Designing an antibody against a bacterial oxidoreductase subunit

One tyrosine of the target, the bacterial NAD(P)H-dependent oxidoreductase subunit E, sits where the antibody's heavy and light chains meet. It belongs to a largely helical site rich in aromatic and aliphatic side chains.

Target: MSKQFSKEKMDEYEEILTHFPNKKAALLPTLRLVEEEFGYVDTEGCKLVADLLGLSPAYVYGVLTFYTHYNREWHGR

Starting antibody Fv: VH: QVQLVESGPEMRKPGESLKISCKTSGYTDGPIPIAWVRQLPGKGLQWMGIILLDFGLIRYHPSVQGHVTMSTDSSLTTAYLQWSSLKASDTGIYYCARYNGSEPGKLYLDSWGQGTLVTVSS VL: DIQLTQSPDSLAVSLGERATINCKSSQSLFNSKYQRNMLAWYQHKSGQPPKLLFFWASTRFSGVSDRFSGSGSGTDFTLTIDNLQAEDVALYYCQHDYTSIPNFGQGTKLEIK

Predicted complex (target, then binder):
């Protein structure tokens, strides 16, 4: 089953893109939007993000897996 | 297949700064997470932390947090390990190594740099 | 934090014999999400970087000799080297990756008797 952002989240996604030099750099914030919209990030959520950002689903899944294992540590943000 | 090449041996005095590097090359479809692992004299391997080069996301081992800094370059292909003030107890061999993150649960260090000898003595 | 204790700290084994190295974890390394024991084994020869031998406790990494085997689950793990060869002289380490602080064991030195 394909996942799609609501209009609200799509607007947030487009606002996020304005703060990054390219789509790839917005990967983590975009994954956060999927988590906010659906409560979790699964294979279909990774496909949504990959399609939006022009990345491979394998790349997106790899980054997500690694990030969740080592926890977020945002120092100086 | 990713290859890791570290910078050469370093000699320093306590209190001096130092930045060593680990240049990655080769293609992968997955991210490039780089761990730093050291071996101090008479000690075993110690995991120091990890940096995900693509985003500069960092996790330090608590025992080295605040003492070392991990970073990357603008091209996101080189991992750095840096001290602002070296101690004699920092003498050791420093390896960079890559985690395989392309499959669920495959979290192991399958590619290693050759190691950088850091000697800190008065 | 998870502590890994290897035994013995060192051992000497005759050529052609079996070497056995144990790794004990302070808590279970079984990850129910992956259905795997999150433990790896490394070989560290003098003058070379460490080399991965096993992951998921018992899965052999590509290119590792069939003389090596990994076993165990939960808290108790074993690396076994059959028909010991001179090139097997090294330090051997276990490492977990169950938490975000993936510590190594203290290492085991293997020598030829």
């Amino acid at each position: 089953m394909s996942k799609q952002f609501s209009k609200e989240k799509m607007d947030e996604y487009e606002e996020i893109l304005t703060h990054f030099p390219n789509k790839k750099a917005a990967l983590l914030p975009t994954l956060r939007l999927v988590e906010e919209e659906f409560g979790y990030v699964d294979t279909e959520g990774c496909k949504l993000v990959a399609d939006l950002l022009g990345l491979s689903p394998a790349y997106v899944y790899g980054v997500l897996t690694f990030y969740t294992h080592y926890n977020r540590e945002w120092h100086g943000r | 297949q990713v290859q890791l090449v570290e910078s050469g041996p370093e000699m320093r005095k306590p209190g001096e700064s130092l930045k060593i590097s680990c240049k990655t090359s080769g293609y992968t479809d997955g991210p490039i997470p780089i761990a730093w692992v050291r071996q101090l004299p008479g000690k075993g391997l110690q995991w120091m932390g990890i940096i995900l080069l693509d985003f500069g996301l960092i996790r330090y081992h608590p025992s080295v947090q605040g003492h070392v800094t991990m970073s990357t370059d603008s091209s996101l292909t080189t991992a750095y390990l840096q001290w602002s003030s070296l101690k004699a107890s920092d003498t050791g061999i420093y390896y960079c190594a890559r985690y395989n993150g392309s499959e669920p649960g495959k979290l192991y260090l399958d590619s290693w740099g050759q190691g950088t000898l850091v000697t800190v003595s008065s | 934090d998870i502590q890994l204790t290897q035994s013995p700290d060192s051992l000497a084994v005759s050529l052609g014999e079996r070497a056995t190295i144990n790794c004990k974890s302070s808590q279970s390394l079984f990850n129910s999400k992956y259905q795997r024991n999150m433990l790896a084994w490394y070989q560290h020869k003098s003058g070379q970087p460490p080399k991965l031998l096993f992951f998921w406790a018992s899965t052999r990494f590509s290119g590792v000799s069939d003389r090596f085997s990994g076993s165990g689950s939960g808290t108790d793990f074993t690396l076994t080297i059959d028909n010991l060869q001179a090139e097997d002289v090294a330090l051997y380490y276990c490492q977990h990756d169950y938490t975000s602080i993936p510590n190594f064991g203290q290492g085991t030195k293997l020598e030829i008797k």

Nothing here is measured: the structures are modelled, and each edit's effect is inferred from a computed assessment of the interface. Binder residues carry H: (heavy) or L: (light), numbered sequentially along each chain. Target residues, including that tyrosine, Y70, and the histidine H69, have no prefix. Each variant is built on and compared with the running best, initially the starting design.

Problem. H:F55M edits a CDR-H2 phenylalanine resting on L27, L28 and V63. Is this variant predicted to bind worse?

Solution. No, about equally, so it is set aside. Methionine reaches the same residues, suggesting that this hydrophobic patch does not require a ring.

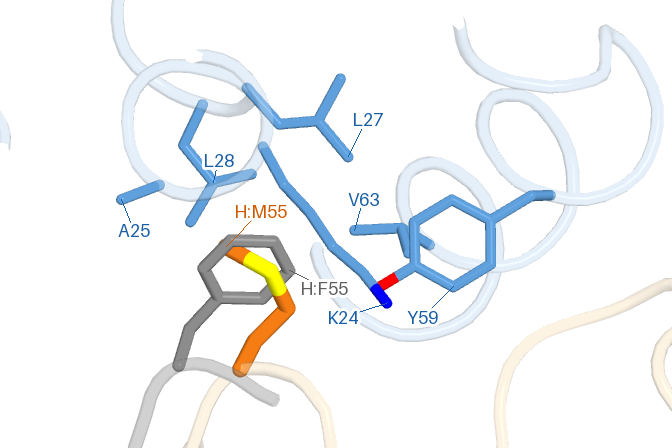
H:F55M near K24, A25, L27, L28, Y59 and V63, with the old side chain gray, the new orange and target residues blue. Here and below, any dashes link polar atoms that lie close in one sampled model; a bond that most other predictions lack is treated as absent in the text.

Problem. In CDR-H1, H:P33 lies against F66. What would you expect from H:P33N?

Solution. Expect stronger binding; this becomes the running best. Asparagine still meets F66, while H:L52 gains V63 and F66, and H:L57 gains F66. H:D54 stops packing on Y59, and H:Y99 on F66. Removing proline's constraint may let the neighboring leucines settle onto the helix.

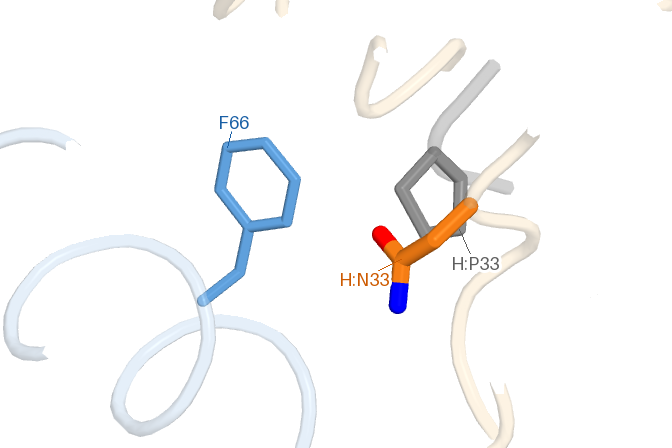
H:P33N beside F66.

Problem. H:L52N replaces the CDR-H2 leucine now covering V63 and F66. How does predicted binding shift, if at all?

Solution. Downward, and the edit is dropped. Asparagine keeps F66 but loses V63, probably because a polar amide is a poor partner for valine's methyl groups.

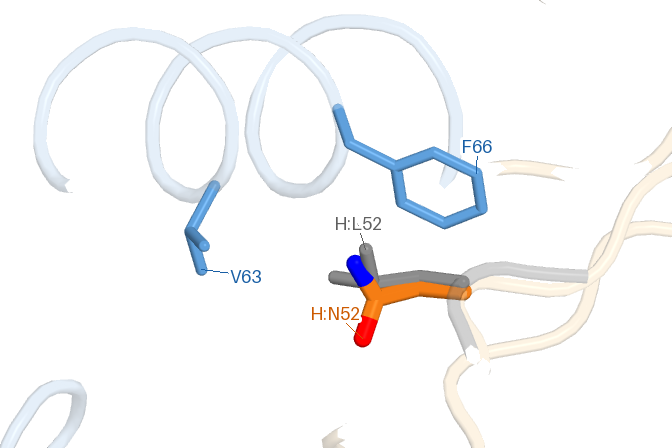
H:L52N with V63 and F66.

Problem. L:Y98G removes a CDR-L3 ring that only grazes H69. Is the variant expected to bind worse?

Solution. No, about equally, and the running best stands. Glycine makes no lasting contact, so the ring apparently contributes little.

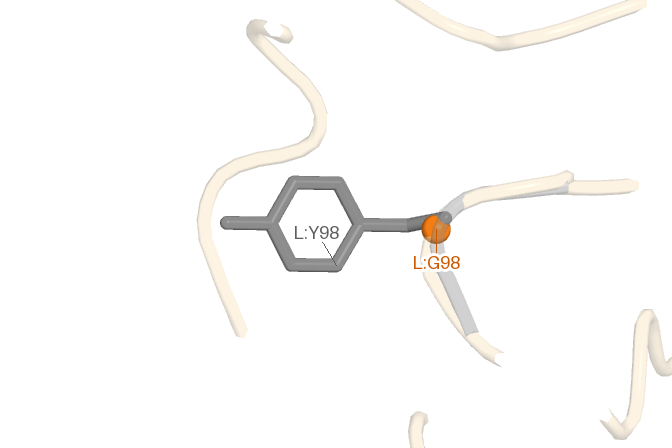
L:Y98G, with no target residue near enough to draw.

Problem. H:L52 covers V63 and F66. In CDR-H3, H:Y99 packs against and hydrogen-bonds to Y70, while H:G101 brushes Y61 and G62. What would you expect from H:L52K/H:Y99A/H:G101A?

Solution. Expect much weaker binding; the variant is discarded. The model cannot place it reliably. Burying lysine's charge or losing the Y70 bond could be responsible, but these edits cannot be separated.

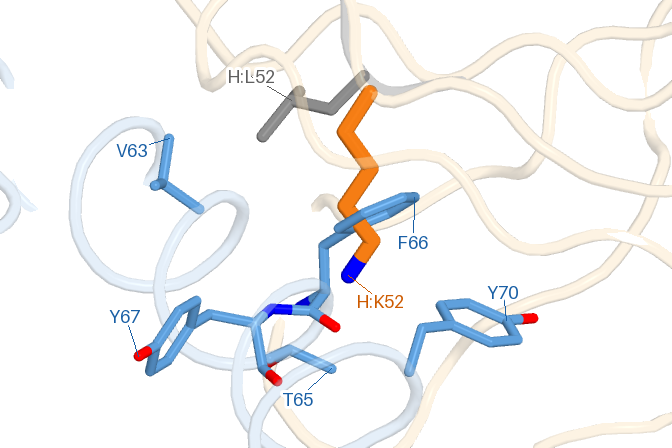
H:L52K, laid onto the earlier design's pose, with V63, T65, F66, Y67 and Y70.

Problem. H:S102R edits a CDR-H3 serine that skims A58 and Y61. Which way, if any, does predicted binding move?

Solution. Downward, so serine stays. Arginine only brushes Y61. Its bulk and charge find no evident partner, though such faint contacts leave the cause uncertain.

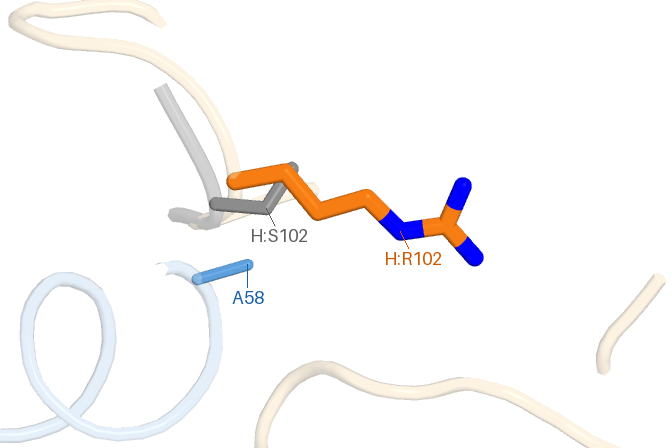
H:S102R near A58.

Problem. L:K33Q neutralizes a CDR-L1 lysine with no lasting target contact. Is the variant predicted to bind worse?

Solution. No, better, and the edit is carried forward. Glutamine has no lasting contact either, so the contacts do not explain the gain.

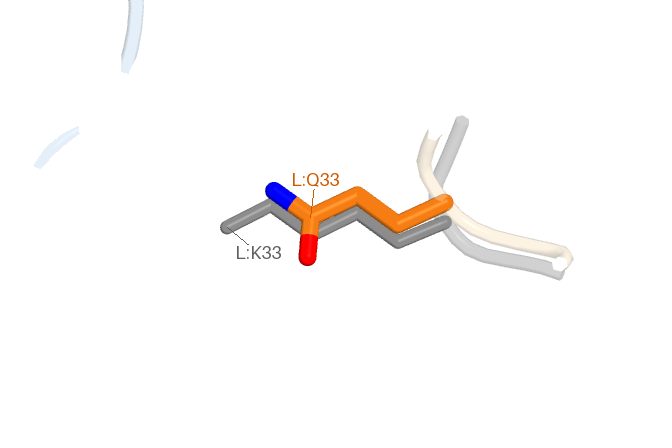
L:K33Q, with no target residue within drawing range.

Problem. H:F55 now rests on A25, L27, L28 and V63. What would you expect from H:F55Y?

Solution. Expect roughly unchanged binding; the running best remains. Tyrosine hydrogen-bonds to the K24 backbone and trades L28 for Y59. The new bond may merely repay the cost of taking a hydroxyl out of water.

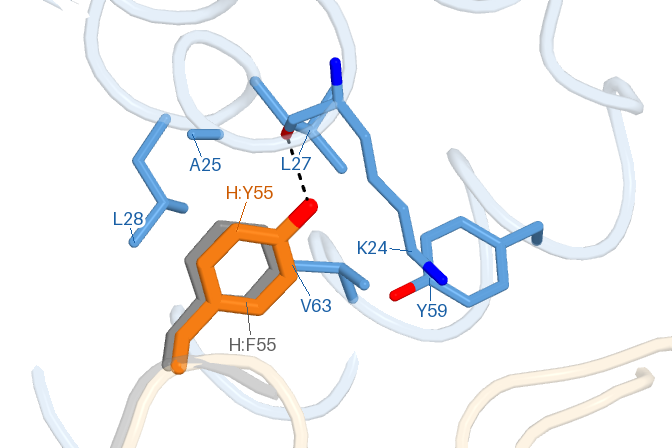
H:F55Y with K24, A25, L27, L28, Y59 and V63.

Problem. H:I50W enlarges a CDR-H2 residue touching F66 and Y70. Does modelled binding shift?

Solution. It shifts downward, and isoleucine stays. Tryptophan retains only Y70. H:L52 also loses V63, H:L57 loses F66, and L:D97 loses a hydrogen bond to H69. The large ring probably pries its neighbors away.

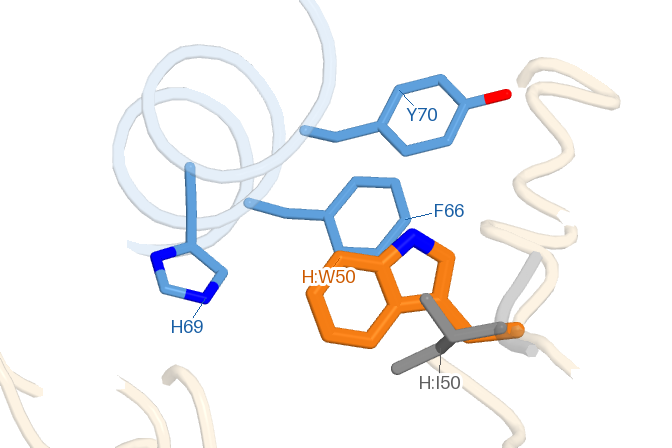
H:I50W with F66, H69 and Y70.

Problem. H:P31S replaces a CDR-H1 proline nestled against Y59, G62 and V63. Is the variant expected to bind worse?

Solution. Yes, worse, so it is dropped. Serine loses V63. Backbone hydrogen bonds appear from H:D29 to S56 and from H:G101 to G62, and H:D54 packs on Y59, but these seemingly cannot replace proline's rigid, nonpolar fit.

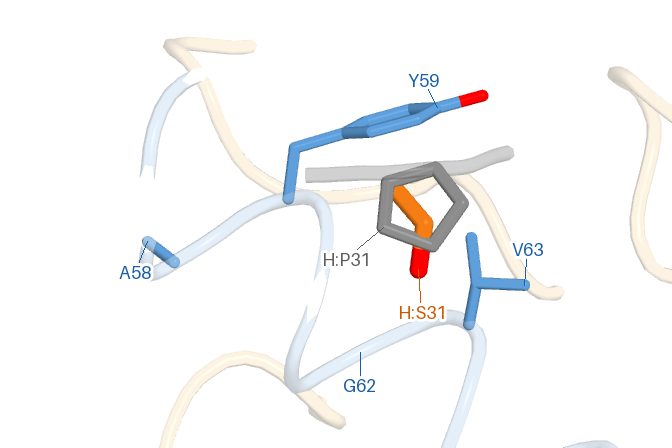
H:P31S with A58, Y59, G62 and V63.

Problem. H:F55 covers A25, L27, L28 and V63, while in CDR-L3, L:Y98 grazes H69 and L:S100 sits against Y70. What would you expect from H:F55W/L:Y98T/L:S100T?

Solution. Expect far weaker binding; none of these edits is kept. Tryptophan holds the patch and hydrogen-bonds to Y59, and L:T98 makes a backbone hydrogen bond to H69, but L:T100 only skims H69 and Y70. H:D29 and H:G101 also gain contacts. Looser packing on Y70 might matter, although no edit can be singled out.

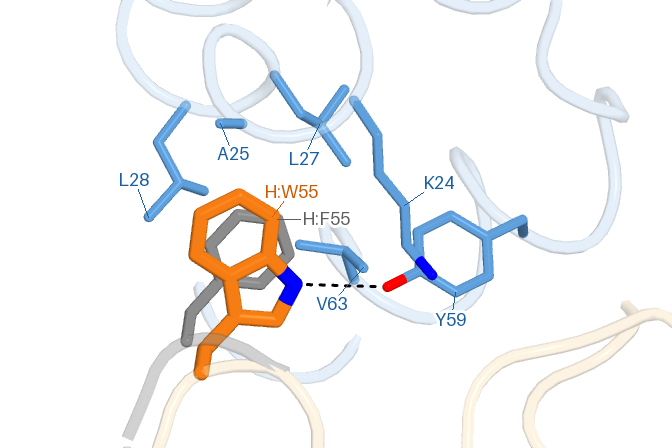
H:F55W with K24, A25, L27, L28, Y59 and V63.

Problem. H:I50 touches F66 and Y70, H:E103 in CDR-H3 brushes Y61, and L:Y34 in CDR-L1 brushes Y61 and T65. How does predicted binding respond to H:I50L/H:E103Y/L:Y34I?

Solution. It falls steeply, and the variant is discarded. No trustworthy pose emerges, so contacts offer no explanation and the blame cannot be assigned.

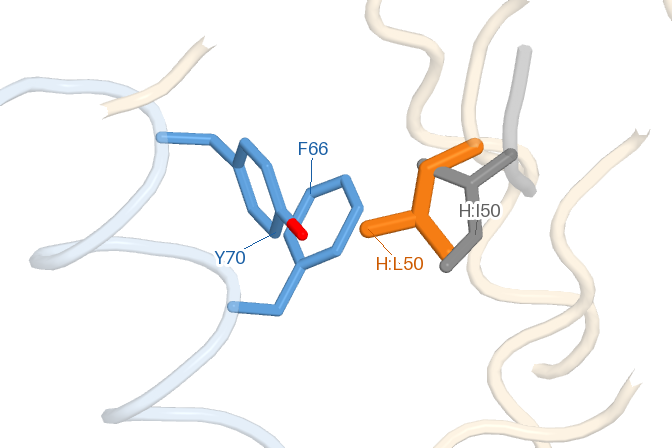
H:I50L beside F66 and Y70.

Problem. L:S100M lengthens the serine lying against Y70. Is this variant predicted to bind worse?

Solution. Yes, far worse, so serine stays. Methionine still meets Y70, and H:G101 gains a backbone hydrogen bond with G62. These contacts do not explain the drop; space beside Y70 may simply be tight.

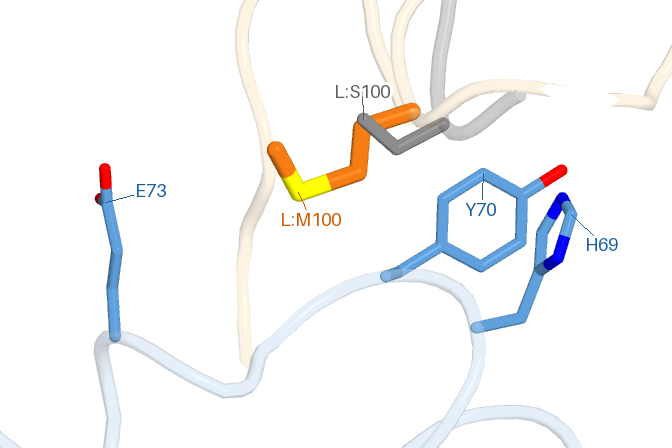
L:S100M with H69, Y70 and E73.

Problem. H:F55 covers A25, L27, L28 and V63, H:Y99 packs against Y70, and H:G101 brushes Y61 and G62. What would you expect from H:F55Y/H:Y99E/H:G101S?

Solution. Expect stronger binding; this is the new running best. H:Y55 again bonds to the K24 backbone and trades L28 for Y59. H:E99 both packs against and hydrogen-bonds to Y70, and H:S101 grazes G62. A carboxylate suits a tyrosine hydroxyl, but with H:F55Y neutral alone, the gain could come from either CDR-H3 edit or the combination.

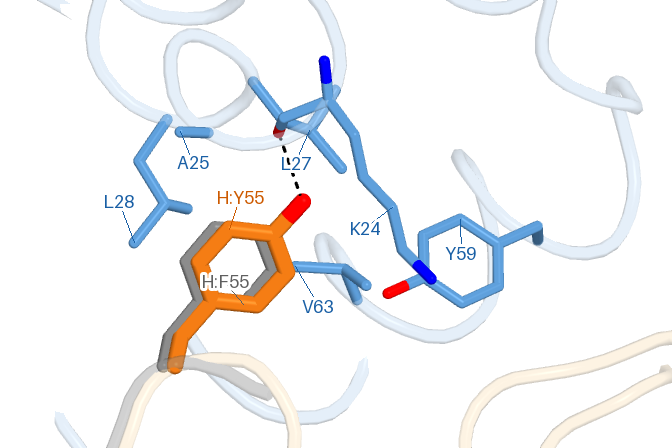
H:F55Y among K24, A25, L27, L28, Y59 and V63.

Problem. H:L52 covers V63 and F66, whereas H:G56 in CDR-H2 and L:R36 in CDR-L1 make no lasting contact. How does predicted binding shift with H:L52N/H:G56N/L:R36K?

Solution. Downward, and the variant is dropped. H:N52 loses V63, the other edited residues remain off the target, and H:L107 gains T65. The earlier H:L52N result makes that edit the likely cause.

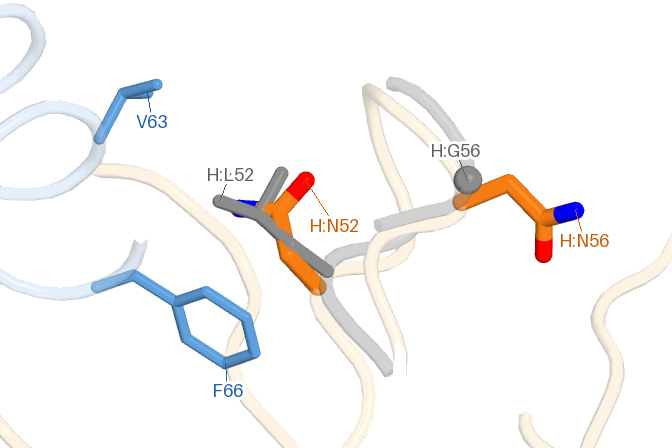
H:L52N/H:G56N with V63 and F66.

Problem. H:L52N alone replaces the leucine on V63 and F66 in the running best. Is the variant expected to bind worse?

Solution. Yes, worse, so leucine stays. Again V63 is lost and H:L107 gains T65. This edit suffices for a decline, supporting the need for nonpolar cover on V63.

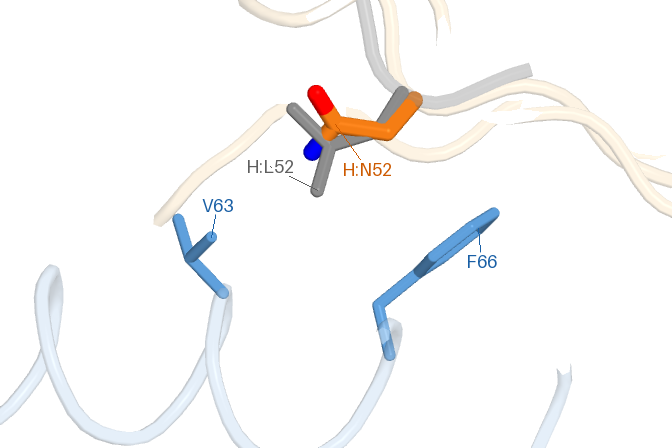
H:L52N beside V63 and F66.

Problem. H:G56N alone edits a glycine with no lasting target contact. What would you expect?

Solution. Expect roughly unchanged binding; the edit is not kept. Asparagine also stays clear of the target, further implicating H:L52N in the combined variant's decline.

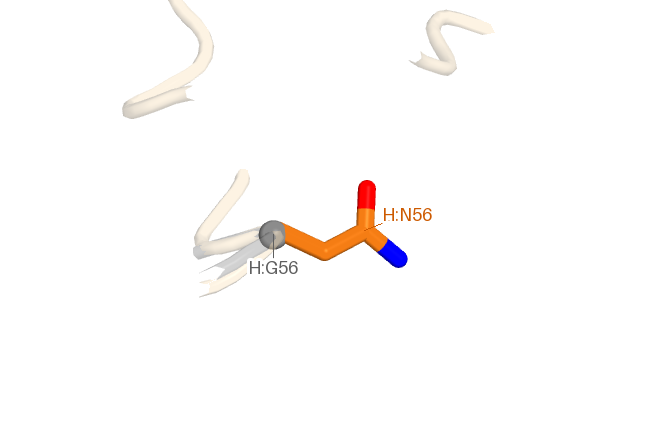
H:G56N, with no target residue close enough to show.

Problem. H:Y108A trims a CDR-H3 tyrosine without lasting target contact. Does predicted binding shift?

Solution. Not appreciably, and the running best stands. Alanine likewise stays off the target, so the ring seems dispensable here.

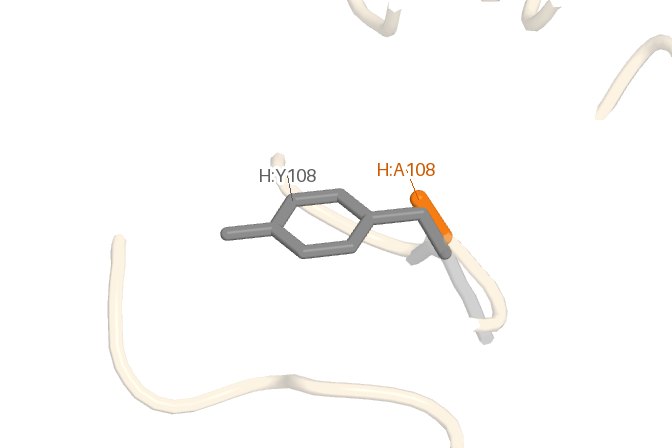
H:Y108A, with no target residue nearby to draw.

The overall best carries H:P33N/H:F55Y/H:Y99E/H:G101S/L:K33Q. Its predicted binding is far better than the starting design's, with moderate confidence in the modelled interface.

Final design: VH: QVQLVESGPEMRKPGESLKISCKTSGYTDGPINIAWVRQLPGKGLQWMGIILLDYGLIRYHPSVQGHVTMSTDSSLTTAYLQWSSLKASDTGIYYCARENSSEPGKLYLDSWGQGTLVTVSS VL: DIQLTQSPDSLAVSLGERATINCKSSQSLFNSQYQRNMLAWYQHKSGQPPKLLFFWASTRFSGVSDRFSGSGSGTDFTLTIDNLQAEDVALYYCQHDYTSIPNFGQGTKLEIK

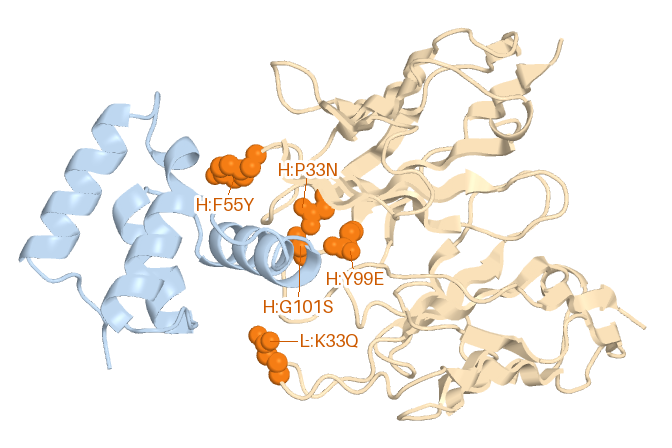
The final complex, target pale blue and binder pale orange, with side chains changed from the start as orange spheres.

The predictions favor close nonpolar cover of V63 and F66, supplied by H:P31, H:I50 and H:L52 with help from H:L57, and asparagine over proline at H:33. The patch around L27 accepts phenylalanine, methionine or tyrosine at H:55. Y70 appears to suit a small serine at L:100 and a hydrogen-bonding partner at H:99, though glutamate's benefit is not isolated. H:D54 pairs with K24, and L:D97 and L:T99 hydrogen-bond to H69, but these positions remain untested. Away from the contacts, glutamine is favored over lysine at L:33.

The predictions argue against polar replacements at H:31 and H:52, arginine at H:102, and bulk at H:50 or L:100. Extra hydrogen bonds are no guarantee of improvement, especially when packing on V63 is lost.